Q: The target is a YxeA family protein, with this sequence: MFKDQAYTQIKGEGKLDNQHKQYEYTLPAYNEKGEEIQLTFSKFGEDQFKQGAYLRLYMKDKDGKKVVTSYEEVKKEELPDKVKEKLQATP

The starting binder is a nanobody, numbered sequentially along its chain: EVQLVESGGGLVQPGRSLTLSCAASGSIDWLIVMGWYRQAPGKQRELVAAIDGDKTVYADSVKGRFTISRDNAKNSIYLQMNSLRPEDTALYYCARWHPPTGTEYYWGQGTQVTVSS

Here is the predicted structure of the unmutated complex.
Amino acid sequence: MFKDQAYTQIKGEGKLDNQHKQYEYTLPAYNEKGEEIQLTFSKFGEDQFKQGAYLRLYMKDKDGKKVVTSYEEVKKEELPDKVKEKLQATP
Amino acid sequence: EVQLVESGGGLVQPGRSLTLSCAASGSIDWLIVMGWYRQAPGKQRELVAAIDGDKTVYADSVKGRFTISRDNAKNSIYLQMNSLRPEDTALYYCARWHPPTGTEYYWGQGTQVTVSS
Repeated sequence: MFKDQAYTQIKGEGKLDNQHKQYEYTLPAYNEKGEEIQLTFSKFGEDQFKQGAYLRLYMKDKDGKKVVTSYEEVKKEELPDKVKEKLQATP
Repeated sequence: EVQLVESGGGLVQPGRSLTLSCAASGSIDWLIVMGWYRQAPGKQRELVAAIDGDKTVYADSVKGRFTISRDNAKNSIYLQMNSLRPEDTALYYCARWHPPTGTEYYWGQGTQVTVSS
């Protein structure tokens, strides 16, 4: 079941939200078919994700928009082939 | 649907201690962050301390004096405030939010802490 998952790679620094001590990321993410969606999510704490880290993002529909509900770091080998192609195409 | 109830505020002399408590009720389906904010008259609300699992953060102005803790069985957080100063005078709010979603913040009604010299 792939309807509520997408994958991204951390490229670029998150935007510091010092009021909540977290970093906010807005990044392209891809489902297993390689279809793109822009997603926004935050990481609590004063540390950012490592550059180049791969994430699996879980989503739900809320008020007609996809929102990230959780995430986990994954290895490159866990990425669907089409996702690997999309992520490798970016310099 | 999530309710946050603070307690423990009061009037104290400088150098004394207080412990704030916040109990959360309602259904919790997500990994969440809970924390304490404060707002003094004429100032913007500022984060004092926050905790998710074991990770904690503190405002620089309270590091070494305040300690946040969490009791998952009681769905509660606590703020131990030591060496209180007049500048700690504020309305202290318990808050809960979910960073991955980024849009669902819940606030308590606040508890007043007054440190009078």

All structures and binding effects here are computed predictions, not laboratory measurements.

What does W97→H do in the binder's CDR3?

A: It scores below the starting design, which remains the reference for comparison. The tryptophan rests against target H20 and hydrogen-bonds to target Q22. Histidine offers a smaller ring that may not reach both, but the mutant cannot be placed reliably on the target, so its contacts are unknown.

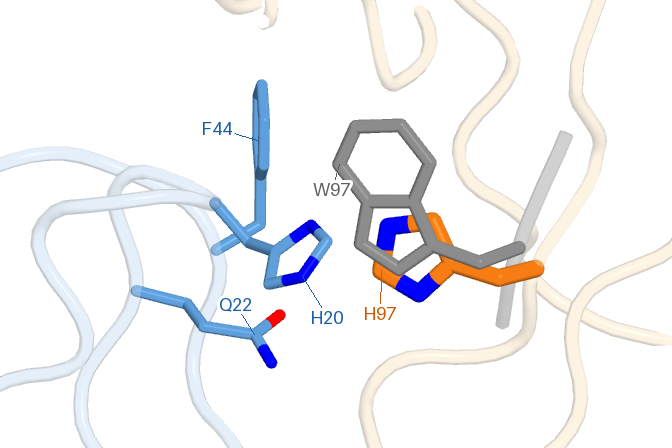
W97→H beside target H20, Q22 and F44, with the old side chain gray, the new one orange and target residues blue. The close-ups each come from a single predicted structure, whose polar contacts are dashed; the discussion ignores those that don't recur across predictions.

Q: How does Y105→T, further along CDR3, fare?

A: Computed binding goes up, and this mutant becomes the reference. Where tyrosine lies against target H20, threonine forms a hydrogen bond with it. Histidine's ring nitrogens can donate or accept such bonds, so a short side chain with a hydroxyl plausibly suits this spot better than a bulky ring.

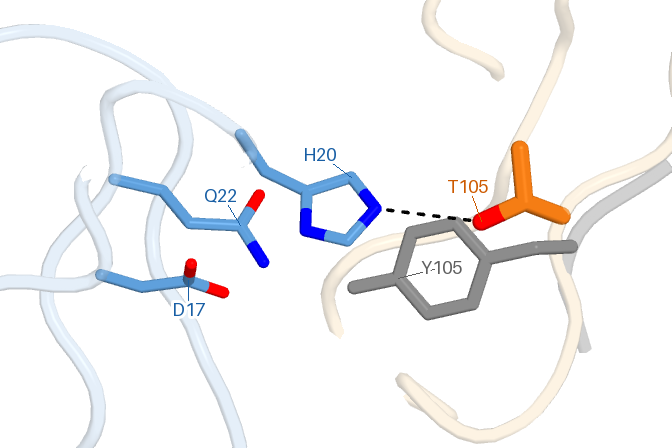
Y105→T with target D17, H20 and Q22.

Q: With T105 carried forward, what about W97→L?

A: This mutant scores far below the reference. In the reference, W97 touches both H20 and F44 of the target while hydrogen-bonding to Q22. Leucine is hydrophobic but has neither the broad ring nor a side-chain donor. No dependable binding arrangement emerges, which suggests that hydrophobicity alone is not enough here.

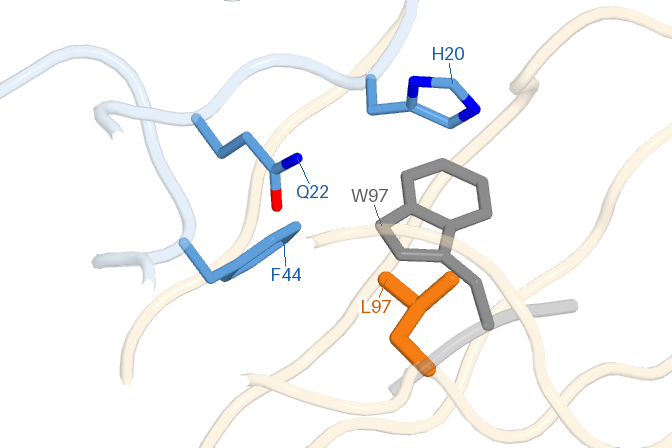
W97→L near target H20, Q22 and F44.

Q: What happens with V57→F in CDR2?

A: The substitution is computed to be unfavorable. Valine sits against target K21, F44 and G45. Phenylalanine keeps K21 but exchanges the other two for E46, and the salt bridge from binder K55 to target D47 disappears. The larger ring may be unable to settle where valine does, disturbing its neighbor as well.

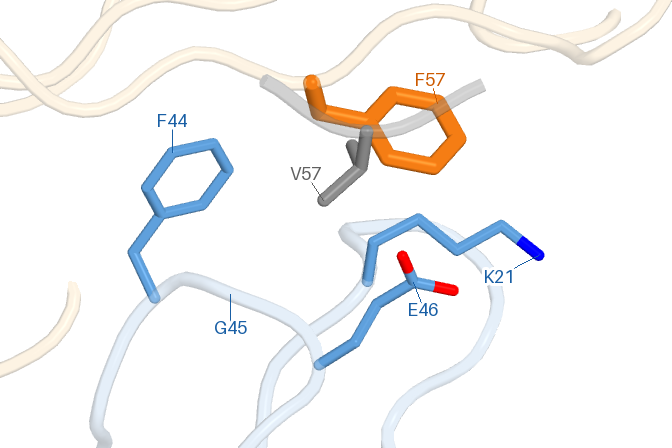
V57→F with target K21, F44, G45 and E46.

Q: And V57→R at the same position?

A: Computed binding goes down. Arginine hydrogen-bonds to the backbone of target K21 and lies along K21 and E46, giving up valine's contacts with F44 and G45. Binder K55 also loses its salt bridge to target D47, and binder W97 loses touch with F44. The new hydrogen bond apparently cannot repay those losses.

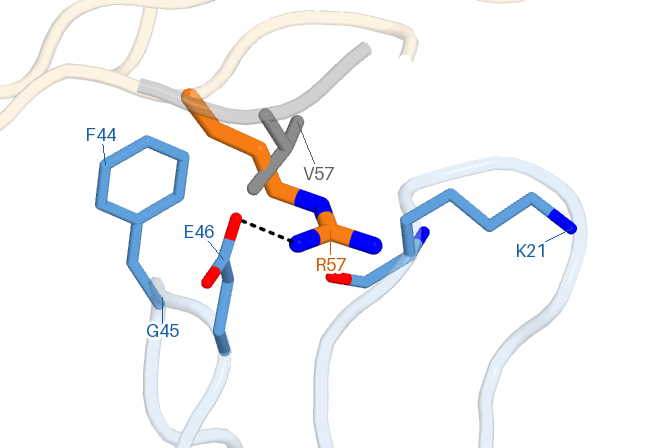
V57→R alongside target K21, F44, G45 and E46.

Q: What is the result of W97→R?

A: It scores below the reference. Arginine preserves the contact with target H20 and the hydrogen bond to Q22, and adds a bond to the H20 backbone, but it misses F44. Nearby, binder Y37 switches its hydrogen bond from the target's Q19 backbone to H20, while binder T105 loses its bond to H20. Arginine seems to reproduce tryptophan's polar role without supplying its wide aromatic surface.

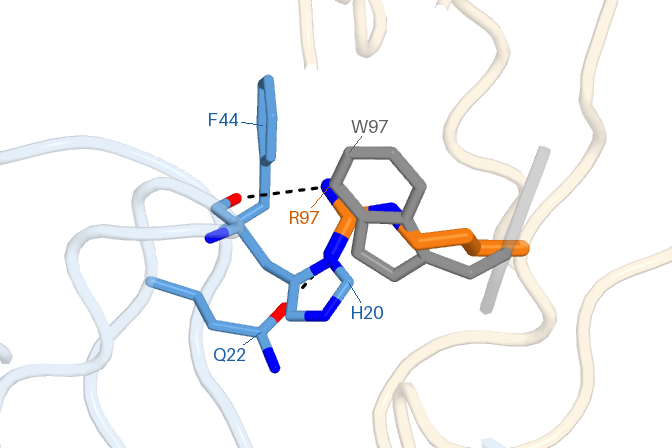
W97→R with target H20, Q22 and F44.

Q: In CDR1, how does V33→I compare?

A: Computed binding goes down sharply. Both valine and isoleucine lean on target F44, so the contacts alone do not explain the drop. One possibility is that the space beside that ring is too tight for even one extra carbon.

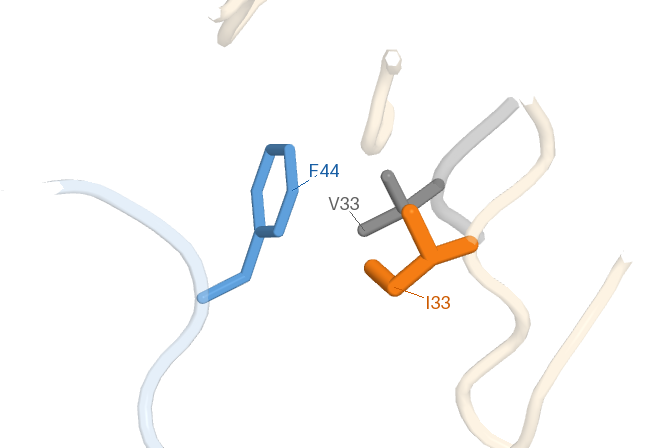
V33→I next to target F44.

Q: What about V33→M?

A: It is computed to be strongly unfavorable. Valine supplies a compact, branched surface for target F44, whereas methionine is longer and more flexible. The mutant's position on the target is uncertain, so a poor fit of shape is only an inference.

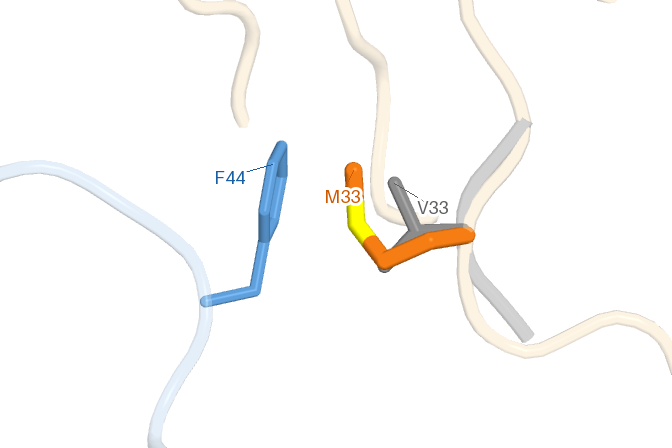
V33→M and target F44, with the mutant laid onto the reference's pose.

Q: And V33→N?

A: The mutant scores far below the reference and yields no trustworthy model of the complex. Asparagine is close to valine in size, but its polar amide is probably a poor partner for target F44. Together with isoleucine and methionine, it suggests that this position is sensitive to both shape and polarity.

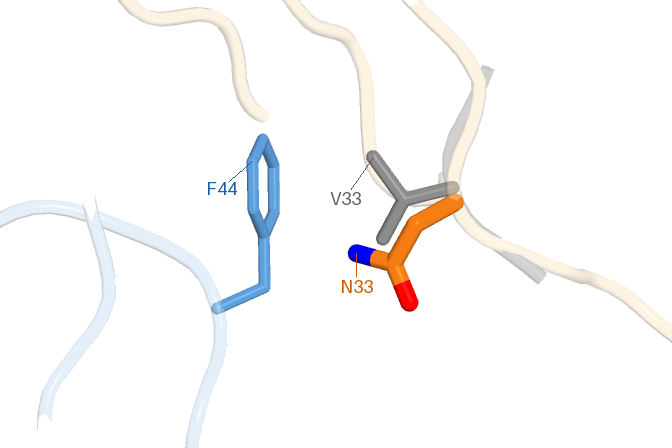
V33→N superimposed on the reference's pose, beside target F44.

Q: Back in CDR3, what does W97→S do?

A: Computed binding goes down steeply. Serine can form hydrogen bonds, but it is presumably much too short to span target H20, Q22 and F44 as tryptophan does. The predicted complex is too uncertain to say what serine touches.

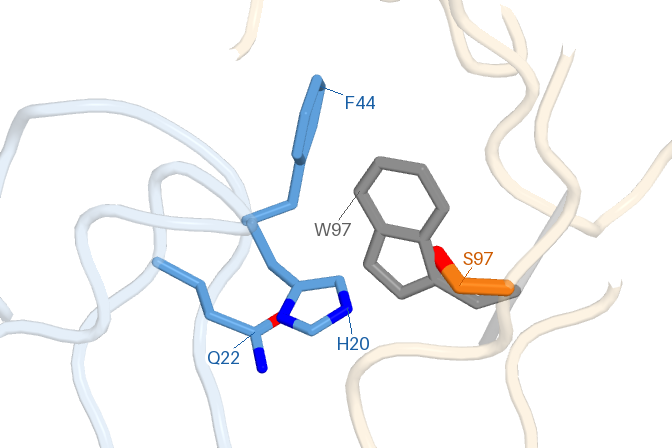
W97→S with target H20, Q22 and F44.

Q: How does W97→N turn out?

A: It is computed to be highly unfavorable, again without a reliable placement. Asparagine has an NH donor, as tryptophan does, but holds it closer to the backbone. It likely cannot replace the bond to target Q22 together with the ring's contacts on H20 and F44.

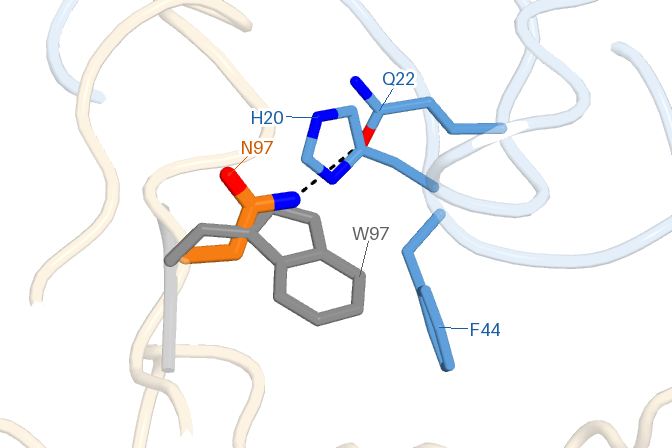
W97→N near target H20, Q22 and F44.

Q: What follows from V57→A in CDR2?

A: The mutant scores below the reference. Alanine still meets target K21 and F44 but no longer reaches G45. Binder K63 gains a salt bridge to target E46, while the one from binder K55 to target D47 breaks. Phenylalanine, arginine and alanine all cost that same bridge, so valine's size may help hold this part of CDR2 in position.

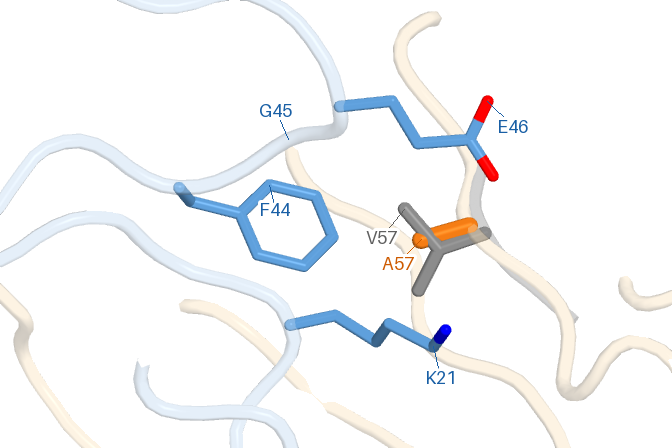
V57→A with target K21, F44, G45 and E46.

Q: What does T101→P do to CDR3?

A: Computed binding goes down. Threonine contacts target V67 and hydrogen-bonds to the V68 backbone through both its own backbone and its side chain. Proline, which lacks a backbone NH and a hydroxyl, only grazes target T40, K66 and V67. Binder W97 also loses target Q22 and F44, and binder P99 loses its backbone bond to target S42, suggesting that much of the loop shifts.

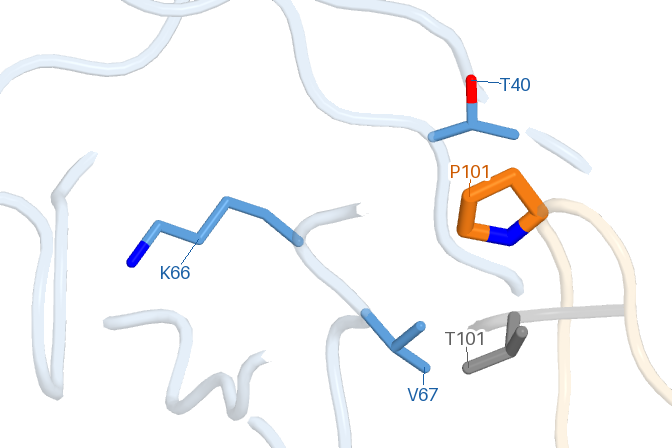
T101→P with target T40, K66 and V67, the old binder laid onto the new pose.

Q: How about D52→Q in CDR2?

A: It is computed to be strongly favorable, and the mutant takes over as the reference. Both residues lie against target F44, so no new partner accounts for the gain. A plausible reason is that a neutral amide costs less to bury beside an aromatic ring than a charged carboxylate, which prefers to stay in water.

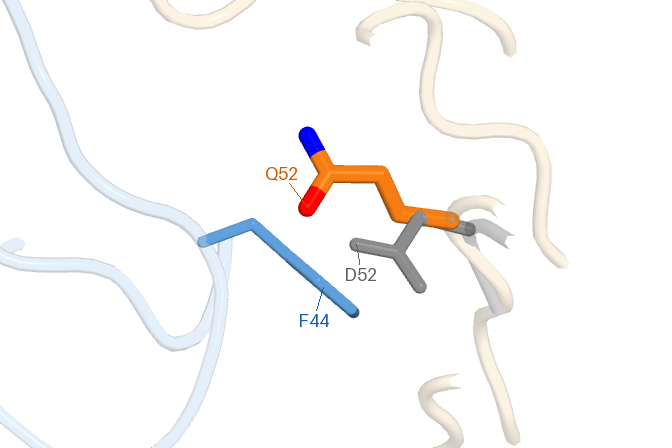
D52→Q beside target F44.

Q: With Q52 and T105 in place, what does L31→F do in CDR1?

A: This mutant scores above the reference and replaces it. Leucine touches target S70, and phenylalanine keeps that contact while extending to Y71. The larger, flat side chain probably helps by covering more of this target strand and giving the tyrosine an aromatic neighbor.

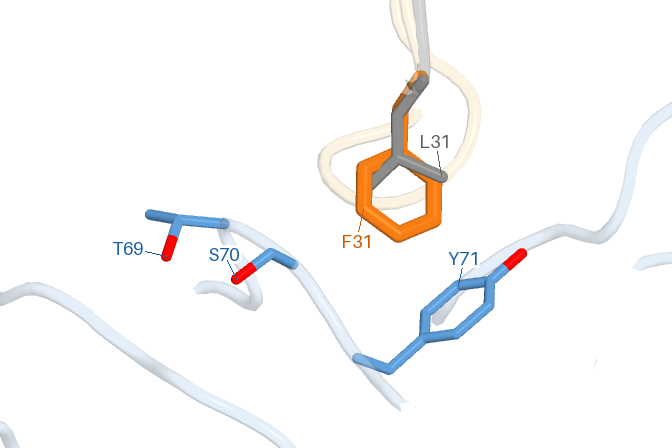
L31→F with target T69, S70 and Y71.

Q: On the reference carrying F31, Q52 and T105, what is the effect of P99→Q?

A: Computed binding goes down by a wide margin. Proline rests on target S42, and their backbones share a hydrogen bond. Glutamine still touches S42, reaches target K43, F44 and Y71, and hydrogen-bonds to Y71 and the S42 backbone. However, binder P100 takes over the backbone pairing with S42 and trades target S70 for T69, while binder T101 loses its bond to target V68. Proline's rigidity may maintain a loop alignment that matters more than the added contacts.

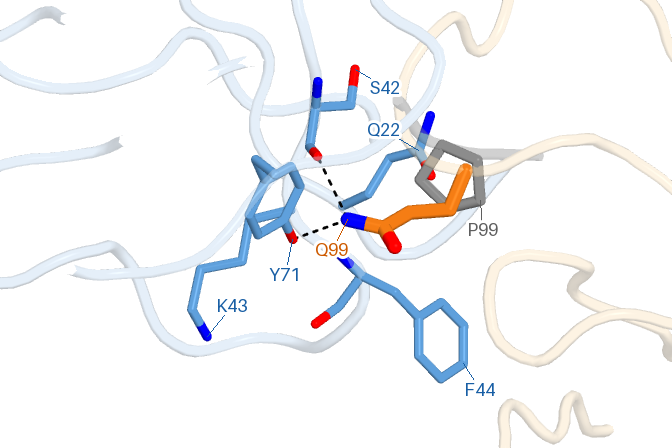
P99→Q among target Q22, S42, K43, F44 and Y71.

Q: And T101→S?

A: Computed binding is essentially unchanged, so the reference keeps threonine. Here threonine's side chain hydrogen-bonds to the backbone of target V68, whereas serine bonds to it through its own backbone. Given the proline result, keeping a bond to V68 seems more important than threonine's methyl group.

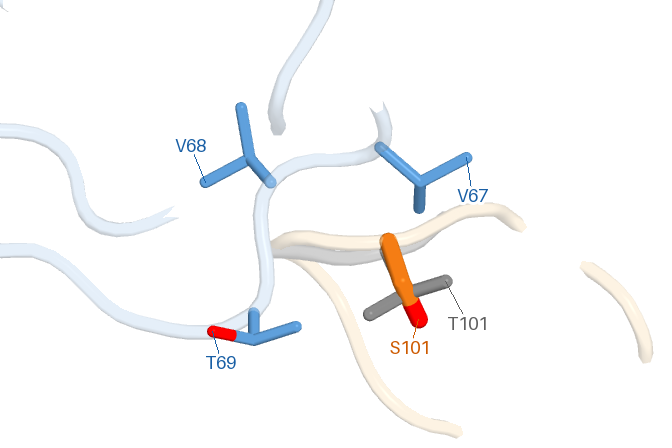
T101→S with target V67, V68 and T69.

Q: How does W97→R fare on this reference?

A: It is computed to be unfavorable here too. Arginine retains target H20 and the hydrogen bond to Q22 but lacks tryptophan's contact with F44. As before, binder Y37 moves from the target's Q19 backbone to H20, and binder T105 loses its bond to H20. The repeated pattern suggests that the substitutions at 31 and 52 leave the preference for tryptophan intact.

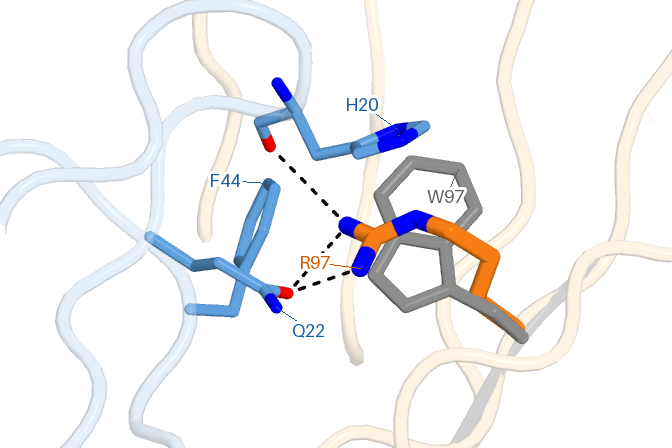
W97→R beside target H20, Q22 and F44.

Q: What about F31→N in CDR1?

A: The mutant scores below the reference, so F31 stays. Phenylalanine lies against target S70 and Y71, while asparagine merely brushes T69 and S70. Binder P100 picks up a contact with target T69, apparently too little to compensate. Both leucine and asparagine miss Y71, which supports the idea that reaching it is useful.

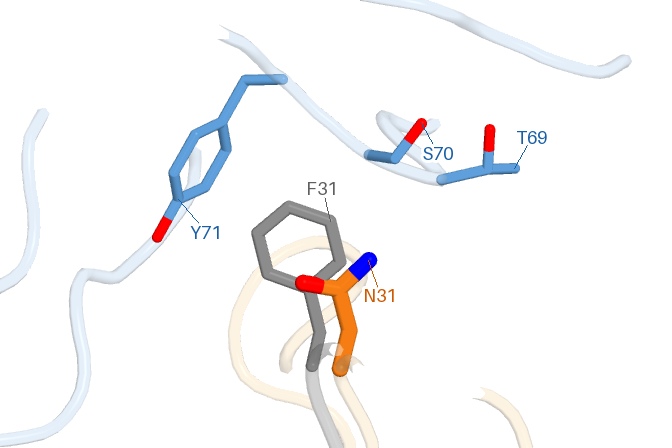
F31→N with target T69, S70 and Y71.

Q: Which design comes out best overall?

A: The one carrying L31→F + D52→Q + Y105→T. It scores far above the starting design, and its interface is predicted with confidence.

Its sequence is: EVQLVESGGGLVQPGRSLTLSCAASGSIDWFIVMGWYRQAPGKQRELVAAIQGDKTVYADSVKGRFTISRDNAKNSIYLQMNSLRPEDTALYYCARWHPPTGTETYWGQGTQVTVSS

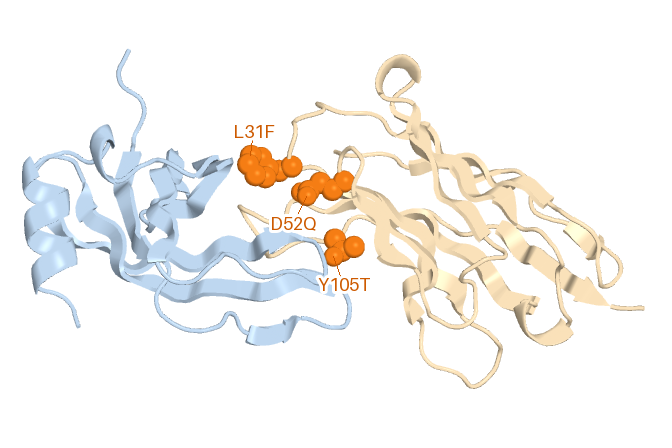
The whole final complex, with the target pale blue, the binder pale orange and the side chains that differ from the start shown as orange spheres.

Q: What does this target want from a binder?

A: The predictions favor a close fit around target F44, which binder V33, A50, Q52, K55, V57 and W97 all touch. Valine is preferred over every alternative tried at 33 and 57, and neutral glutamine is strongly preferred over aspartate at 52. Binder K55 adds a salt bridge to target D47, though no mutant tests that lysine directly.

Around target H20, they favor tryptophan at 97, whose ring links H20, Q22 and F44, and a small hydrogen-bonding threonine at 105. Along the target strand from V68 to Y71, they favor an aromatic phenylalanine at 31 and threonine or serine at 101, with proline at 99 pairing the loop's backbone with target S42.

The substitutions to avoid, by these predictions, are longer or polar side chains at 33, bulkier or smaller ones at 57, replacements for W97 or P99, asparagine at 31 and proline at 101. Extra contacts are not computed to help when they come at the expense of the fit around F44 or the existing hydrogen bonds of CDR3.